# One nanobody, one Rieske protein: reasoning through the interface

The target is a bacterial Rieske (2Fe-2S) protein, possibly one domain of it: MNDDWHFAIDADEVDDEDVMPVELNGEEIAVYRVDDFFFATSDKCTHGDAYLSEGIVVGTVIECPLHQGRFCLKTGKALSAPVSAPIKTFDVKLDDGKVYVRLPRGDEE

The binder is a nanobody, numbered sequentially along the chain shown, and it starts as: QVQLQESGGGLVQAGSSLRLACAATGSSVRIYDMGWYRQAPGKQRGMVAIIEDDGEIKYADSVKGRFTISRDNAKNTVYLQMNSLKPEDTATYYCHADRNFTNEYSDEPNHYWGQGTQVTVSS

Predicted starting complex, target first:
Amino acid sequence: MNDDWHFAIDADEVDDEDVMPVELNGEEIAVYRVDDFFFATSDKCTHGDAYLSEGIVVGTVIECPLHQGRFCLKTGKALSAPVSAPIKTFDVKLDDGKVYVRLPRGDEE
Amino acid sequence: QVQLQESGGGLVQAGSSLRLACAATGSSVRIYDMGWYRQAPGKQRGMVAIIEDDGEIKYADSVKGRFTISRDNAKNTVYLQMNSLKPEDTATYYCHADRNFTNEYSDEPNHYWGQGTQVTVSS
Repeated sequence: MNDDWHFAIDADEVDDEDVMPVELNGEEIAVYRVDDFFFATSDKCTHGDAYLSEGIVVGTVIECPLHQGRFCLKTGKALSAPVSAPIKTFDVKLDDGKVYVRLPRGDEE
Repeated sequence: QVQLQESGGGLVQAGSSLRLACAATGSSVRIYDMGWYRQAPGKQRGMVAIIEDDGEIKYADSVKGRFTISRDNAKNTVYLQMNSLKPEDTATYYCHADRNFTNEYSDEPNHYWGQGTQVTVSS
């Protein structure tokens, strides 16, 4: 059963040290590639009306385009001012060249 | 697929400096948290310094102010600069790579150890 895992994007559509936006079940998600590894976060920056998918990836850090706030892709932790709140991260897996993102199942309430 | 090789150990006098290097081969380690651990005879292996991929650094209390960890991702190498060495610093020093993700990932191991390099500090 794969009810938590959603196909997001083909792996070869995300360049190294780059990011692509996707929308999964109403969630705006950014999918990143660094070397052979993939990461996923909420695409909305926590500091303002900006999208992380429009920012710059350097190593495992994403820099928000609006105020250059930086976040760790592995943990979502805010790394520099002006940002202080973490961004949400999502589990990712790669299967047969396809990137999947795990979404919370909490819609059953 | 990551191999770690330490170098730079040796026998030195108290008060001297040494610089250890950990060269990684096989794959890039830029997404790994890198660290140095040490083990003296009859003791448990203990953390000396960790540099996370995001730049956060942690040190054991016994080495703060004397040791500096750094990384050069272009050379796939991590360094430990050890100043003001004391006899208590005598140990085998091990490099460690930890891919500490919250994400599910491939069948590769999550962490790797080097073979160690001996540091001996005489009084």

Every structure and outcome here is computed; nothing has been tested in an assay.

## The site

Rieske proteins carry an iron-sulfur cluster held by cysteines and histidines. The target surface considered here mixes three kinds of chemistry: aromatic residues (Trp5, Phe37, Phe38, Phe39, Phe90), acids (Asp16, Glu17, Asp35, Asp36, Asp91) and bases (Lys74, Lys93, Arg102). The binder can meet it with three loops, CDR1, CDR2 and CDR3. The starting design has no predicted pose reliable enough to say which residue touches what. Each variant below is compared with the parent, the best design so far.

## 1. Ile31Asp

Here is a single replacement in CDR1 of the binder, Ile31Asp: good idea or bad idea for binding? The parent's pose is too uncertain to assign Ile31 a partner.

Bad idea; predicted binding drops. The variant's pose is no clearer, so no contact explains the loss. The replacement trades a greasy side chain for a charged one, which may suit this surface less.

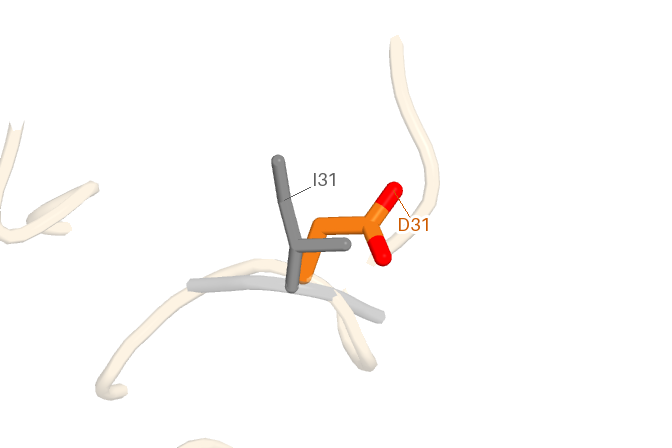
Close-up of Ile31Asp, with the old side chain gray and the new one orange (target residues would be blue, but none is close enough to be drawn), and the old binder laid onto the new pose. Here and below, any dashes link polar atoms that lie close in one sampled model; the text follows the consensus of the predictions, so the two can differ.

## 2. Arg30Glu/Asp33Asn/Asp53Gln/Asp54Ala

Does this quartet, two replacements in CDR1 and two in CDR2, leave binding unchanged? Again, the parent offers no dependable contacts for any of the four.

No, predicted binding goes down. The new pose is equally unreliable, and the four changes cannot be separated. Together they reverse one positive charge and remove three negative ones, so a poorer charge match is possible.

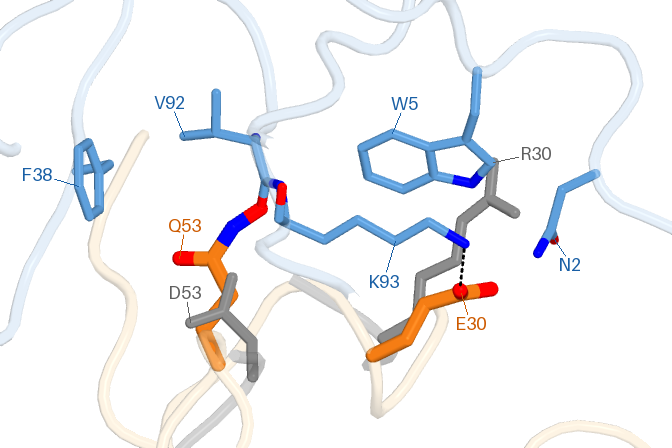
Close-up of Arg30Glu and Asp53Gln, the old binder laid onto the new pose, with target residues Asn2, Trp5, Phe38, Val92 and Lys93.

## 3. Asp53Glu

In terms of binding, is the Asp53Glu variant an improvement or a regression over the parent? This CDR2 replacement keeps the acid and lengthens its side chain. What Asp53 touches is still unknown.

Neither; it is predicted to perform about on par. With no trustworthy pose before or after, the contacts are silent. Keeping the negative charge may be why little changes.

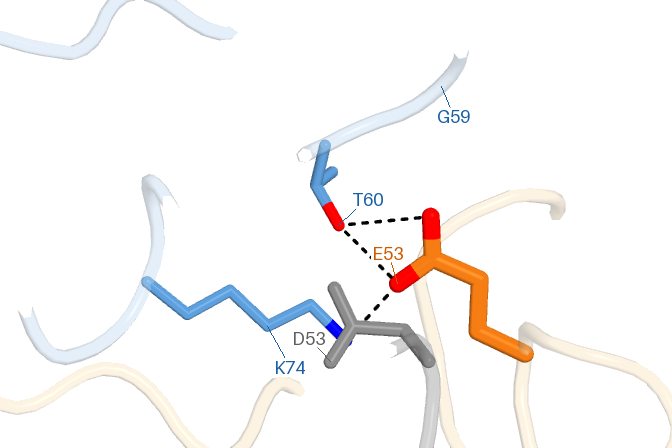
Close-up of Asp53Glu, with target residues Gly59, Thr60 and Lys74.

## 4. Asp53Glu/Asp98Gly/Phe101Tyr/Glu108Tyr

Is this combination likely to make the binder stickier toward the target? It repeats Asp53Glu and adds three replacements in CDR3, all at positions without a reliable partner in the parent.

No, it is predicted to be less sticky. Asp53Glu alone is near neutral, so suspicion shifts to the CDR3 changes or to the combination, but none can be singled out. The pose remains unclear and gives no reason.

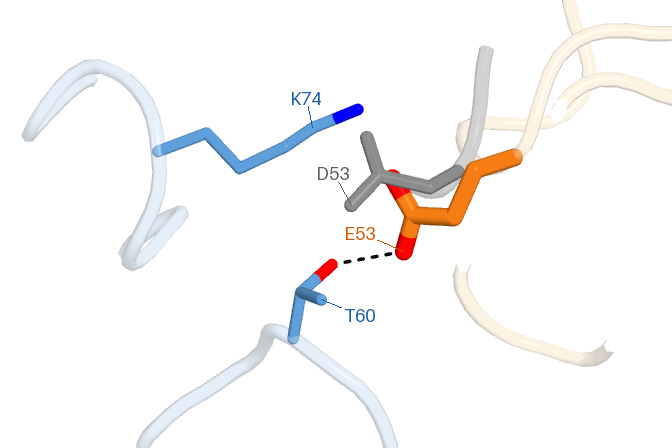
Close-up of Asp53Glu in the four-replacement variant, with target residues Thr60 and Lys74.

## 5. Tyr105Val

Tyr105Val, a single change in CDR3: good idea or bad idea for binding? A large aromatic gives way to a small greasy side chain, and the parent's pose does not show what Tyr105 was doing.

Good idea: predicted affinity rises by a large margin, and a confident pose appears. Val105 rests against the target's Trp5 and Asp91, while its backbone hydrogen-bonds with that of Val92. A likely reason is that the smaller side chain lets the loop settle closer. Val105 is carried forward into the new parent.

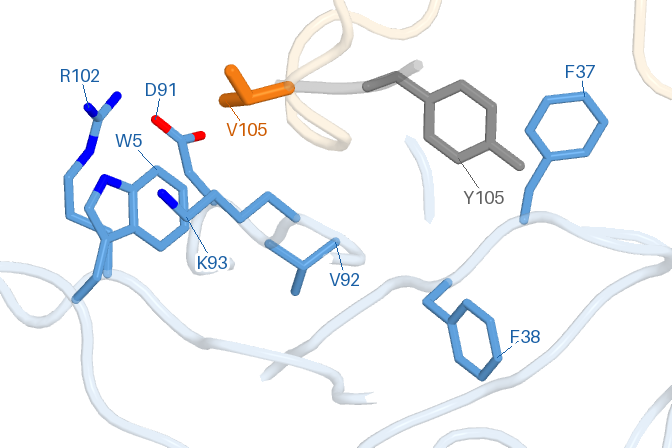
Close-up of Tyr105Val, with target residues Trp5, Phe37, Phe38, Asp91, Val92, Lys93 and Arg102.

## 6. Ser28Ala/Arg30Leu/Asp53Asn/Asn103Gln

Does this set leave binding unchanged? The parent now has readable contacts. Ser28 hydrogen-bonds to the target's Asp35; Arg30 forms salt bridges with Glu17 and Asp35; Asp53 hydrogen-bonds to Thr60 and pairs with Lys74. Asn103 lies against Phe39 and Lys74, its side chain bonds to the backbone of Leu73 and Lys74, and its own backbone pairs with Val92.

No, predicted binding goes down, and by a lot. The confident pose is gone. Losing the charges at 30 and 53 together would remove salt bridges to both acids and a base, a plausible cause, though the four effects stay tangled.

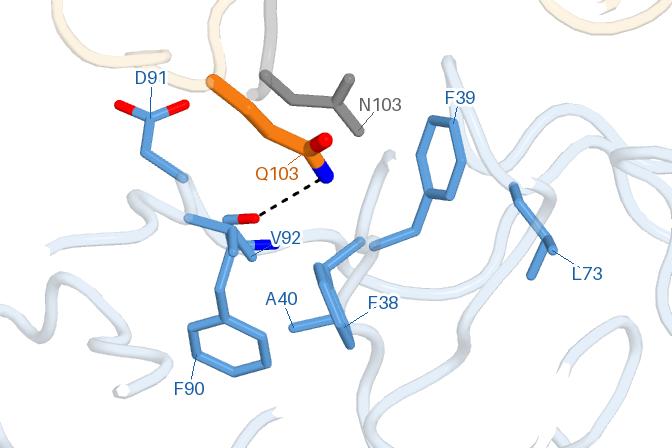
Close-up of Asn103Gln, with target residues Phe38, Phe39, Ala40, Leu73, Phe90, Asp91 and Val92.

## 7. Phe101Trp

In terms of binding, is the Phe101Trp variant an improvement or a regression? In the parent, Phe101 of CDR3 stacks its bulk against the target's Phe37, Phe39 and Lys74.

A regression, and a large one in the prediction. Trp101 keeps all three partners, but its neighbours shift: Ile31 loses Phe39 and its backbone bond to Lys74, and Asn103 loses Phe39. The larger ring may crowd the loops in this particular parent.

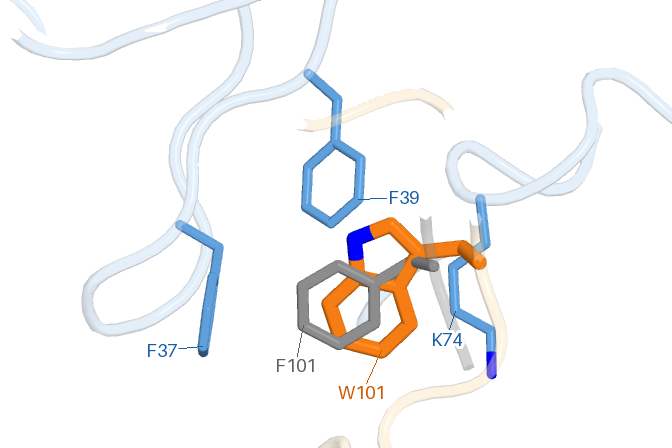
Close-up of Phe101Trp, with target residues Phe37, Phe39 and Lys74.

## 8. Arg30Lys/Ile31Glu/Asp53Gly/Asn103Glu

Is this variant likely to be stickier? Arg30, Asp53 and Asn103 hold the contacts described for variant 6. Ile31 sits against the target's Phe37, Phe39 and Thr60, and its backbone bonds to Lys74.

No, it is predicted to be far less sticky, and no reliable pose survives. Placing a charged Glu31 where a greasy residue met two phenylalanines is one likely problem, but the blame cannot be divided.

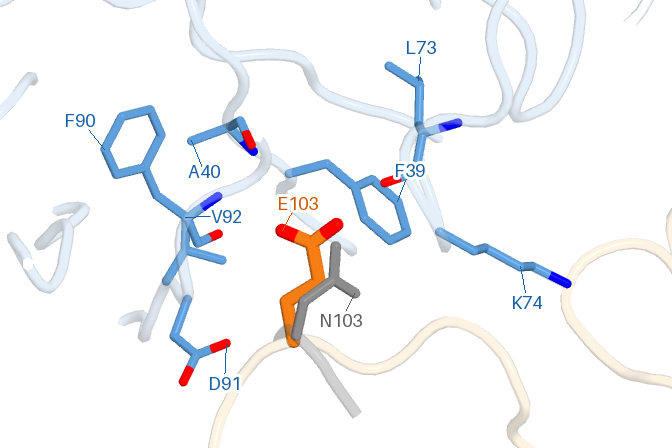
Close-up of Asn103Glu, the variant laid onto the earlier design's pose, with target residues Phe39, Ala40, Leu73, Lys74, Phe90, Asp91 and Val92.

## 9. Ser28Tyr

Ser28Tyr on its own: good idea or bad idea? Ser28 is small and hydrogen-bonds to the target's Asp35.

Bad idea here; predicted binding drops sharply and the pose can no longer be trusted. Without readable new contacts the cause stays open, though a much larger side chain may not fit this parent's arrangement.

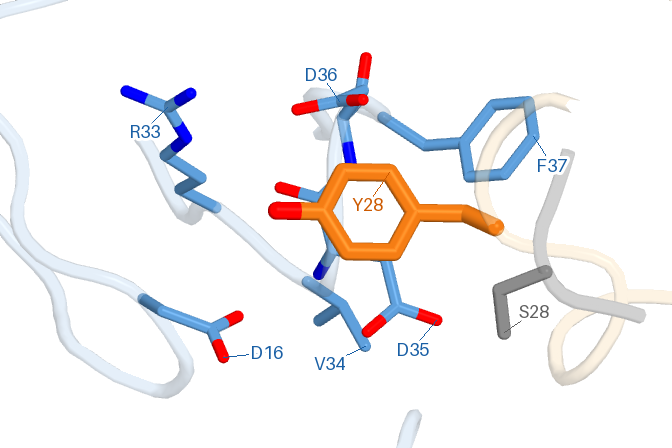
Close-up of Ser28Tyr, the variant laid onto the earlier design's pose, with target residues Asp16, Arg33, Val34, Asp35, Asp36 and Phe37.

## 10. Phe101Gln

Does Phe101Gln leave binding unchanged? The parent's Phe101 lies on Phe37, Phe39 and Lys74 of the target, and glutamine replaces its ring with a polar amide.

No, predicted binding goes down by a large margin, along with confidence in the pose. The likely reason is the loss of an aromatic surface facing two aromatic target residues.

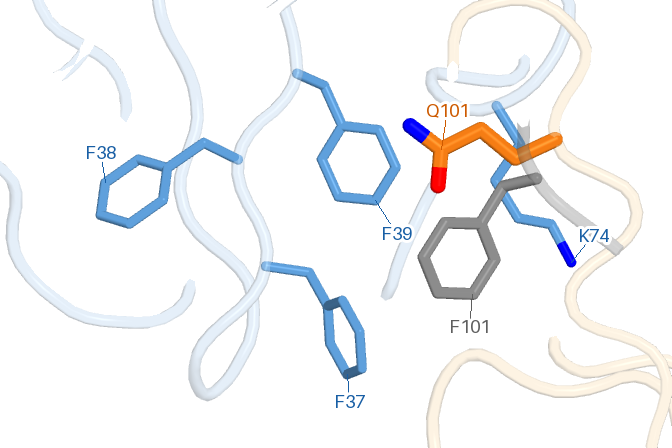
Close-up of Phe101Gln, with target residues Phe37, Phe38, Phe39 and Lys74.

## 11. Glu104Asn

Is the Glu104Asn variant an improvement or a regression over the parent? Glu104 lies along the target's Phe37 and Val92, and its side chain hydrogen-bonds to the backbone of Phe38.

A regression, in the prediction. Asn104 keeps the bond to Phe38 but gives up the packing on Phe37 and Val92. Ile31 and Asn103 also lose contact with Phe39, and Asn103 with Lys74. A shorter side chain that covers less surface fits this result.

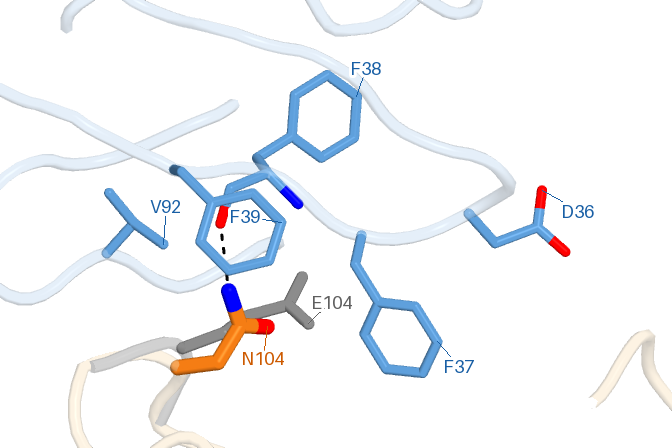
Close-up of Glu104Asn, with target residues Asp36, Phe37, Phe38, Phe39 and Val92.

## 12. Ser28Tyr/Tyr32Phe/Ile57Ala/Phe101Trp

Is this combination likely to make the binder stickier? Two of its replacements, Ser28Tyr and Phe101Trp, have already been seen alone. Tyr32 lies on the target's Phe37, and Ile57 has no steady contact.

Yes, it is predicted to be far stickier. Tyr28 now lies against Asp35, Phe32 keeps Phe37, Trp101 keeps Phe37, Phe39 and Lys74, and Arg30 gains packing on Glu17. Since Ser28Tyr and Phe101Trp each fail alone, their value seems to depend on company, but which partner matters is unresolved. All four are carried forward beside Val105.

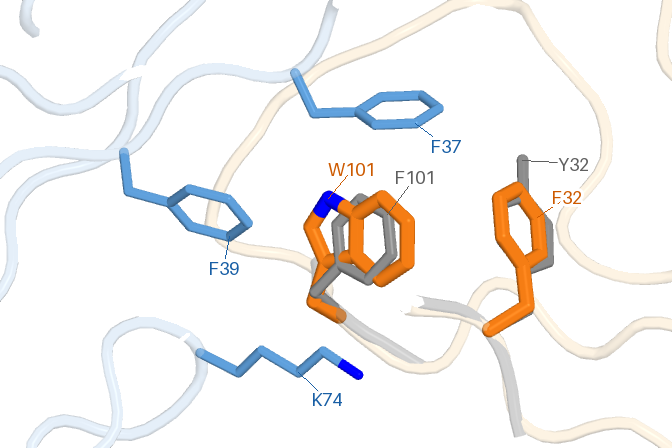
Close-up of Phe101Trp and Tyr32Phe, with target residues Phe37, Phe39 and Lys74.

## 13. Arg30Lys/Asp53Gln/Thr102Ser/Glu104Gln

Good idea or bad idea? In the new parent, Arg30 forms salt bridges with Asp16, Glu17 and Asp35. Asp53 still holds Thr60 and Lys74, Thr102 only grazes Asp91, and Glu104 covers Phe37, Phe38 and Val92 while bonding to the backbone of Phe38.

Bad idea; predicted binding falls steeply and the pose becomes unreliable. Neutral Gln53 cannot form a salt bridge with Lys74, which may contribute, but the four changes arrive together.

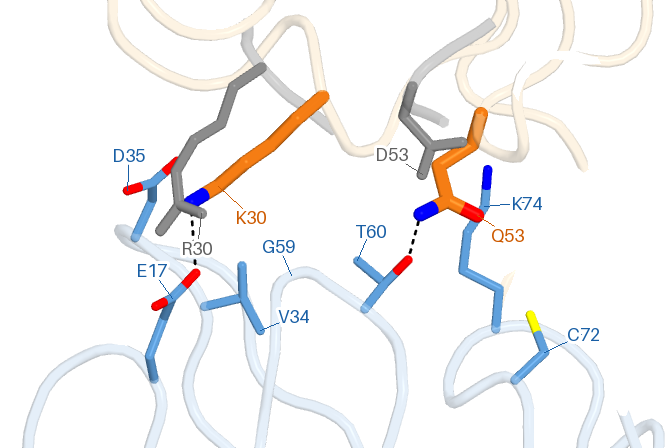
Close-up of Arg30Lys and Asp53Gln, with target residues Glu17, Val34, Asp35, Gly59, Thr60, Cys72 and Lys74.

## 14. Ile31Leu/Trp101Phe/Asn103Thr/Val105Asn

Does this variant leave binding unchanged? Ile31 and Trp101 both cover Phe37 and Phe39. Asn103 bonds to the backbone of Leu73, Lys74 and Val92, and Val105 rests on Trp5 while pairing with the backbone of Val92.

No, predicted binding goes down, again by a large margin, with no dependable pose left. Polar Asn105 is a poorer match for Trp5 than valine, one possible factor among four.

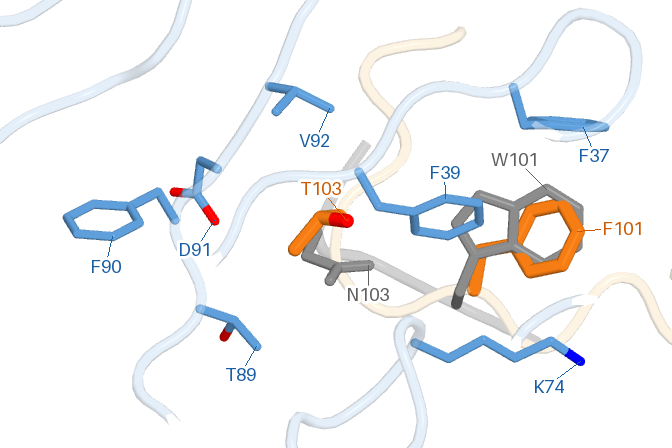
Close-up of Asn103Thr and Trp101Phe, with target residues Phe37, Phe39, Lys74, Thr89, Phe90, Asp91 and Val92.

## 15. Tyr28Asp

Is Tyr28Asp an improvement or a regression? Tyr28 lies against the target's Asp35.

A regression, predicted to be large. The pose holds, but Asp28 has only a marginal contact with Asp35, and Arg30 loses its packing on Glu17. Two negative charges near each other should repel, which is the likely reason.

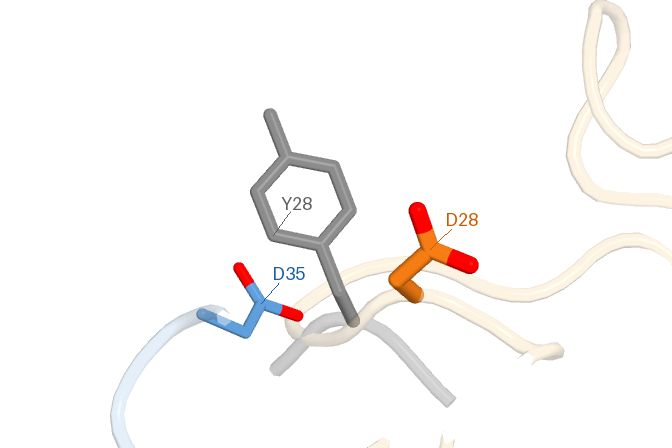
Close-up of Tyr28Asp, with target residue Asp35.

## 16. Arg30Lys/Ile31Ser/Trp101Tyr/Asn103Phe

Is this set likely to be stickier? It alters the Arg30 that faces three acids, the Ile31 and Trp101 that cover the phenylalanines, and the Asn103 that bonds to target backbone.

No, it is predicted to be far less sticky, and the confident pose disappears. Small, polar Ser31 offers less greasy surface to Phe37 and Phe39, a plausible part of a loss that cannot be apportioned.

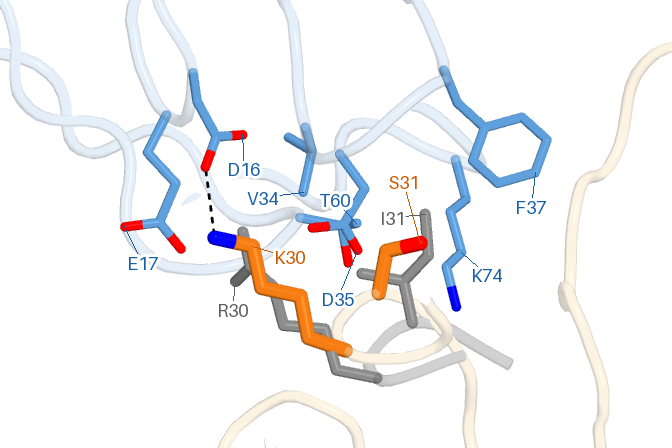
Close-up of Arg30Lys and Ile31Ser, with target residues Asp16, Glu17, Val34, Asp35, Phe37, Thr60 and Lys74.

## 17. Val105Ile

Val105Ile adds a little greasy bulk beside the target's Trp5: good idea or bad idea?

Neither, really; predicted binding holds about steady. Ile105 keeps Trp5 and the backbone pairing with Val92, and also touches Asp91. The two side chains are so alike that a similar result is unsurprising. The parent keeps Val105.

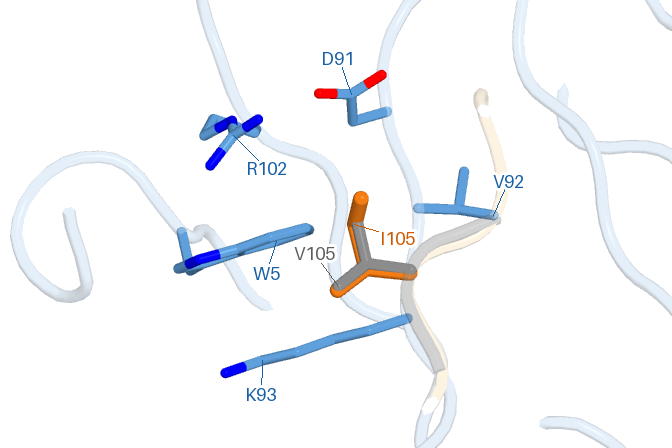
Close-up of Val105Ile, with target residues Trp5, Asp91, Val92, Lys93 and Arg102.

## 18. Arg30Lys

Does Arg30Lys, now alone, leave binding unchanged? The positive charge stays, facing Asp16, Glu17 and Asp35.

No, predicted binding goes down. Lys30 keeps the salt bridges with Glu17 and Asp35 but loses the one with Asp16 and the packing on Glu17 and Asp35. Asp53 also loses its bond to Thr60. Arginine's larger charged group probably serves several acids better.

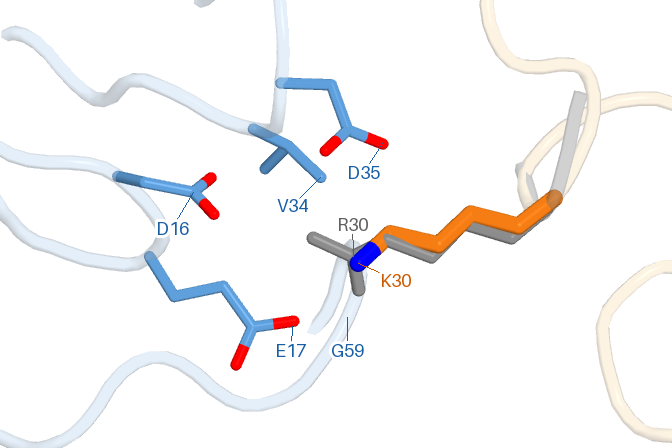
Close-up of Arg30Lys, with target residues Asp16, Glu17, Val34, Asp35 and Gly59.

## 19. Asp53Glu

Is Asp53Glu an improvement or a regression in this parent? Asp53 hydrogen-bonds to Thr60 and forms a salt bridge with Lys74.

An improvement, in the prediction. Glu53 keeps both partners, and its side chain adds a bond to the backbone of Thr60 and packing on that residue. The extra length probably helps it reach more of Thr60. Glu53 is carried forward.

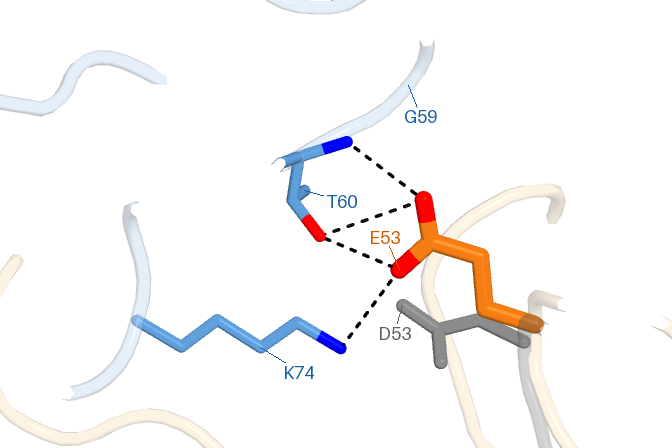
Close-up of Asp53Glu, with target residues Gly59, Thr60 and Lys74.

## The resulting design

The best design overall is this last one, predicted to bind far better than the start. It carries Ser28Tyr, Tyr32Phe, Asp53Glu, Ile57Ala, Phe101Trp and Tyr105Val: QVQLQESGGGLVQAGSSLRLACAATGSYVRIFDMGWYRQAPGKQRGMVAIIEEDGEAKYADSVKGRFTISRDNAKNTVYLQMNSLKPEDTATYYCHADRNWTNEVSDEPNHYWGQGTQVTVSS

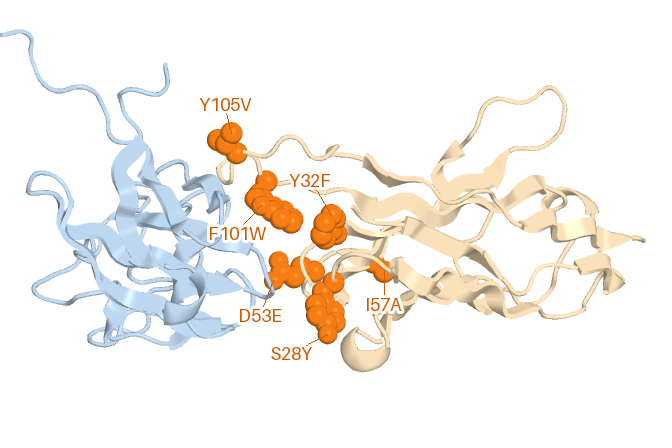
The whole final complex, target pale blue and binder pale orange, with the side chains that differ from the start as orange spheres.

## What this target wants from a binder

The predictions favor a binder that answers each part of the surface in kind. Position 30 should be arginine, facing Asp16, Glu17 and Asp35; lysine alone is weaker. Position 28 should not be acidic beside Asp35, and tyrosine works there only in the right company.

Position 101 wants a broad aromatic over Phe37 and Phe39. Glutamine fails, while the choice between phenylalanine and tryptophan depends on the rest of the binder. Position 31 appears to want a greasy residue: aspartate is worse even in the start, and the other replacements fail only within groups.

Position 53 wants an acid for Lys74, with glutamate reaching Thr60 better once the pose is settled. Position 104 favors glutamate over asparagine. Position 105 wants a compact greasy side chain near Trp5, valine or isoleucine, rather than tyrosine. Asn103 makes several bonds to target backbone and looks worth keeping, though it is never tested alone.

What to avoid is lost charge opposite Lys74 or the acids, polar groups against the phenylalanines, and the assumption that a replacement behaves the same in every parent.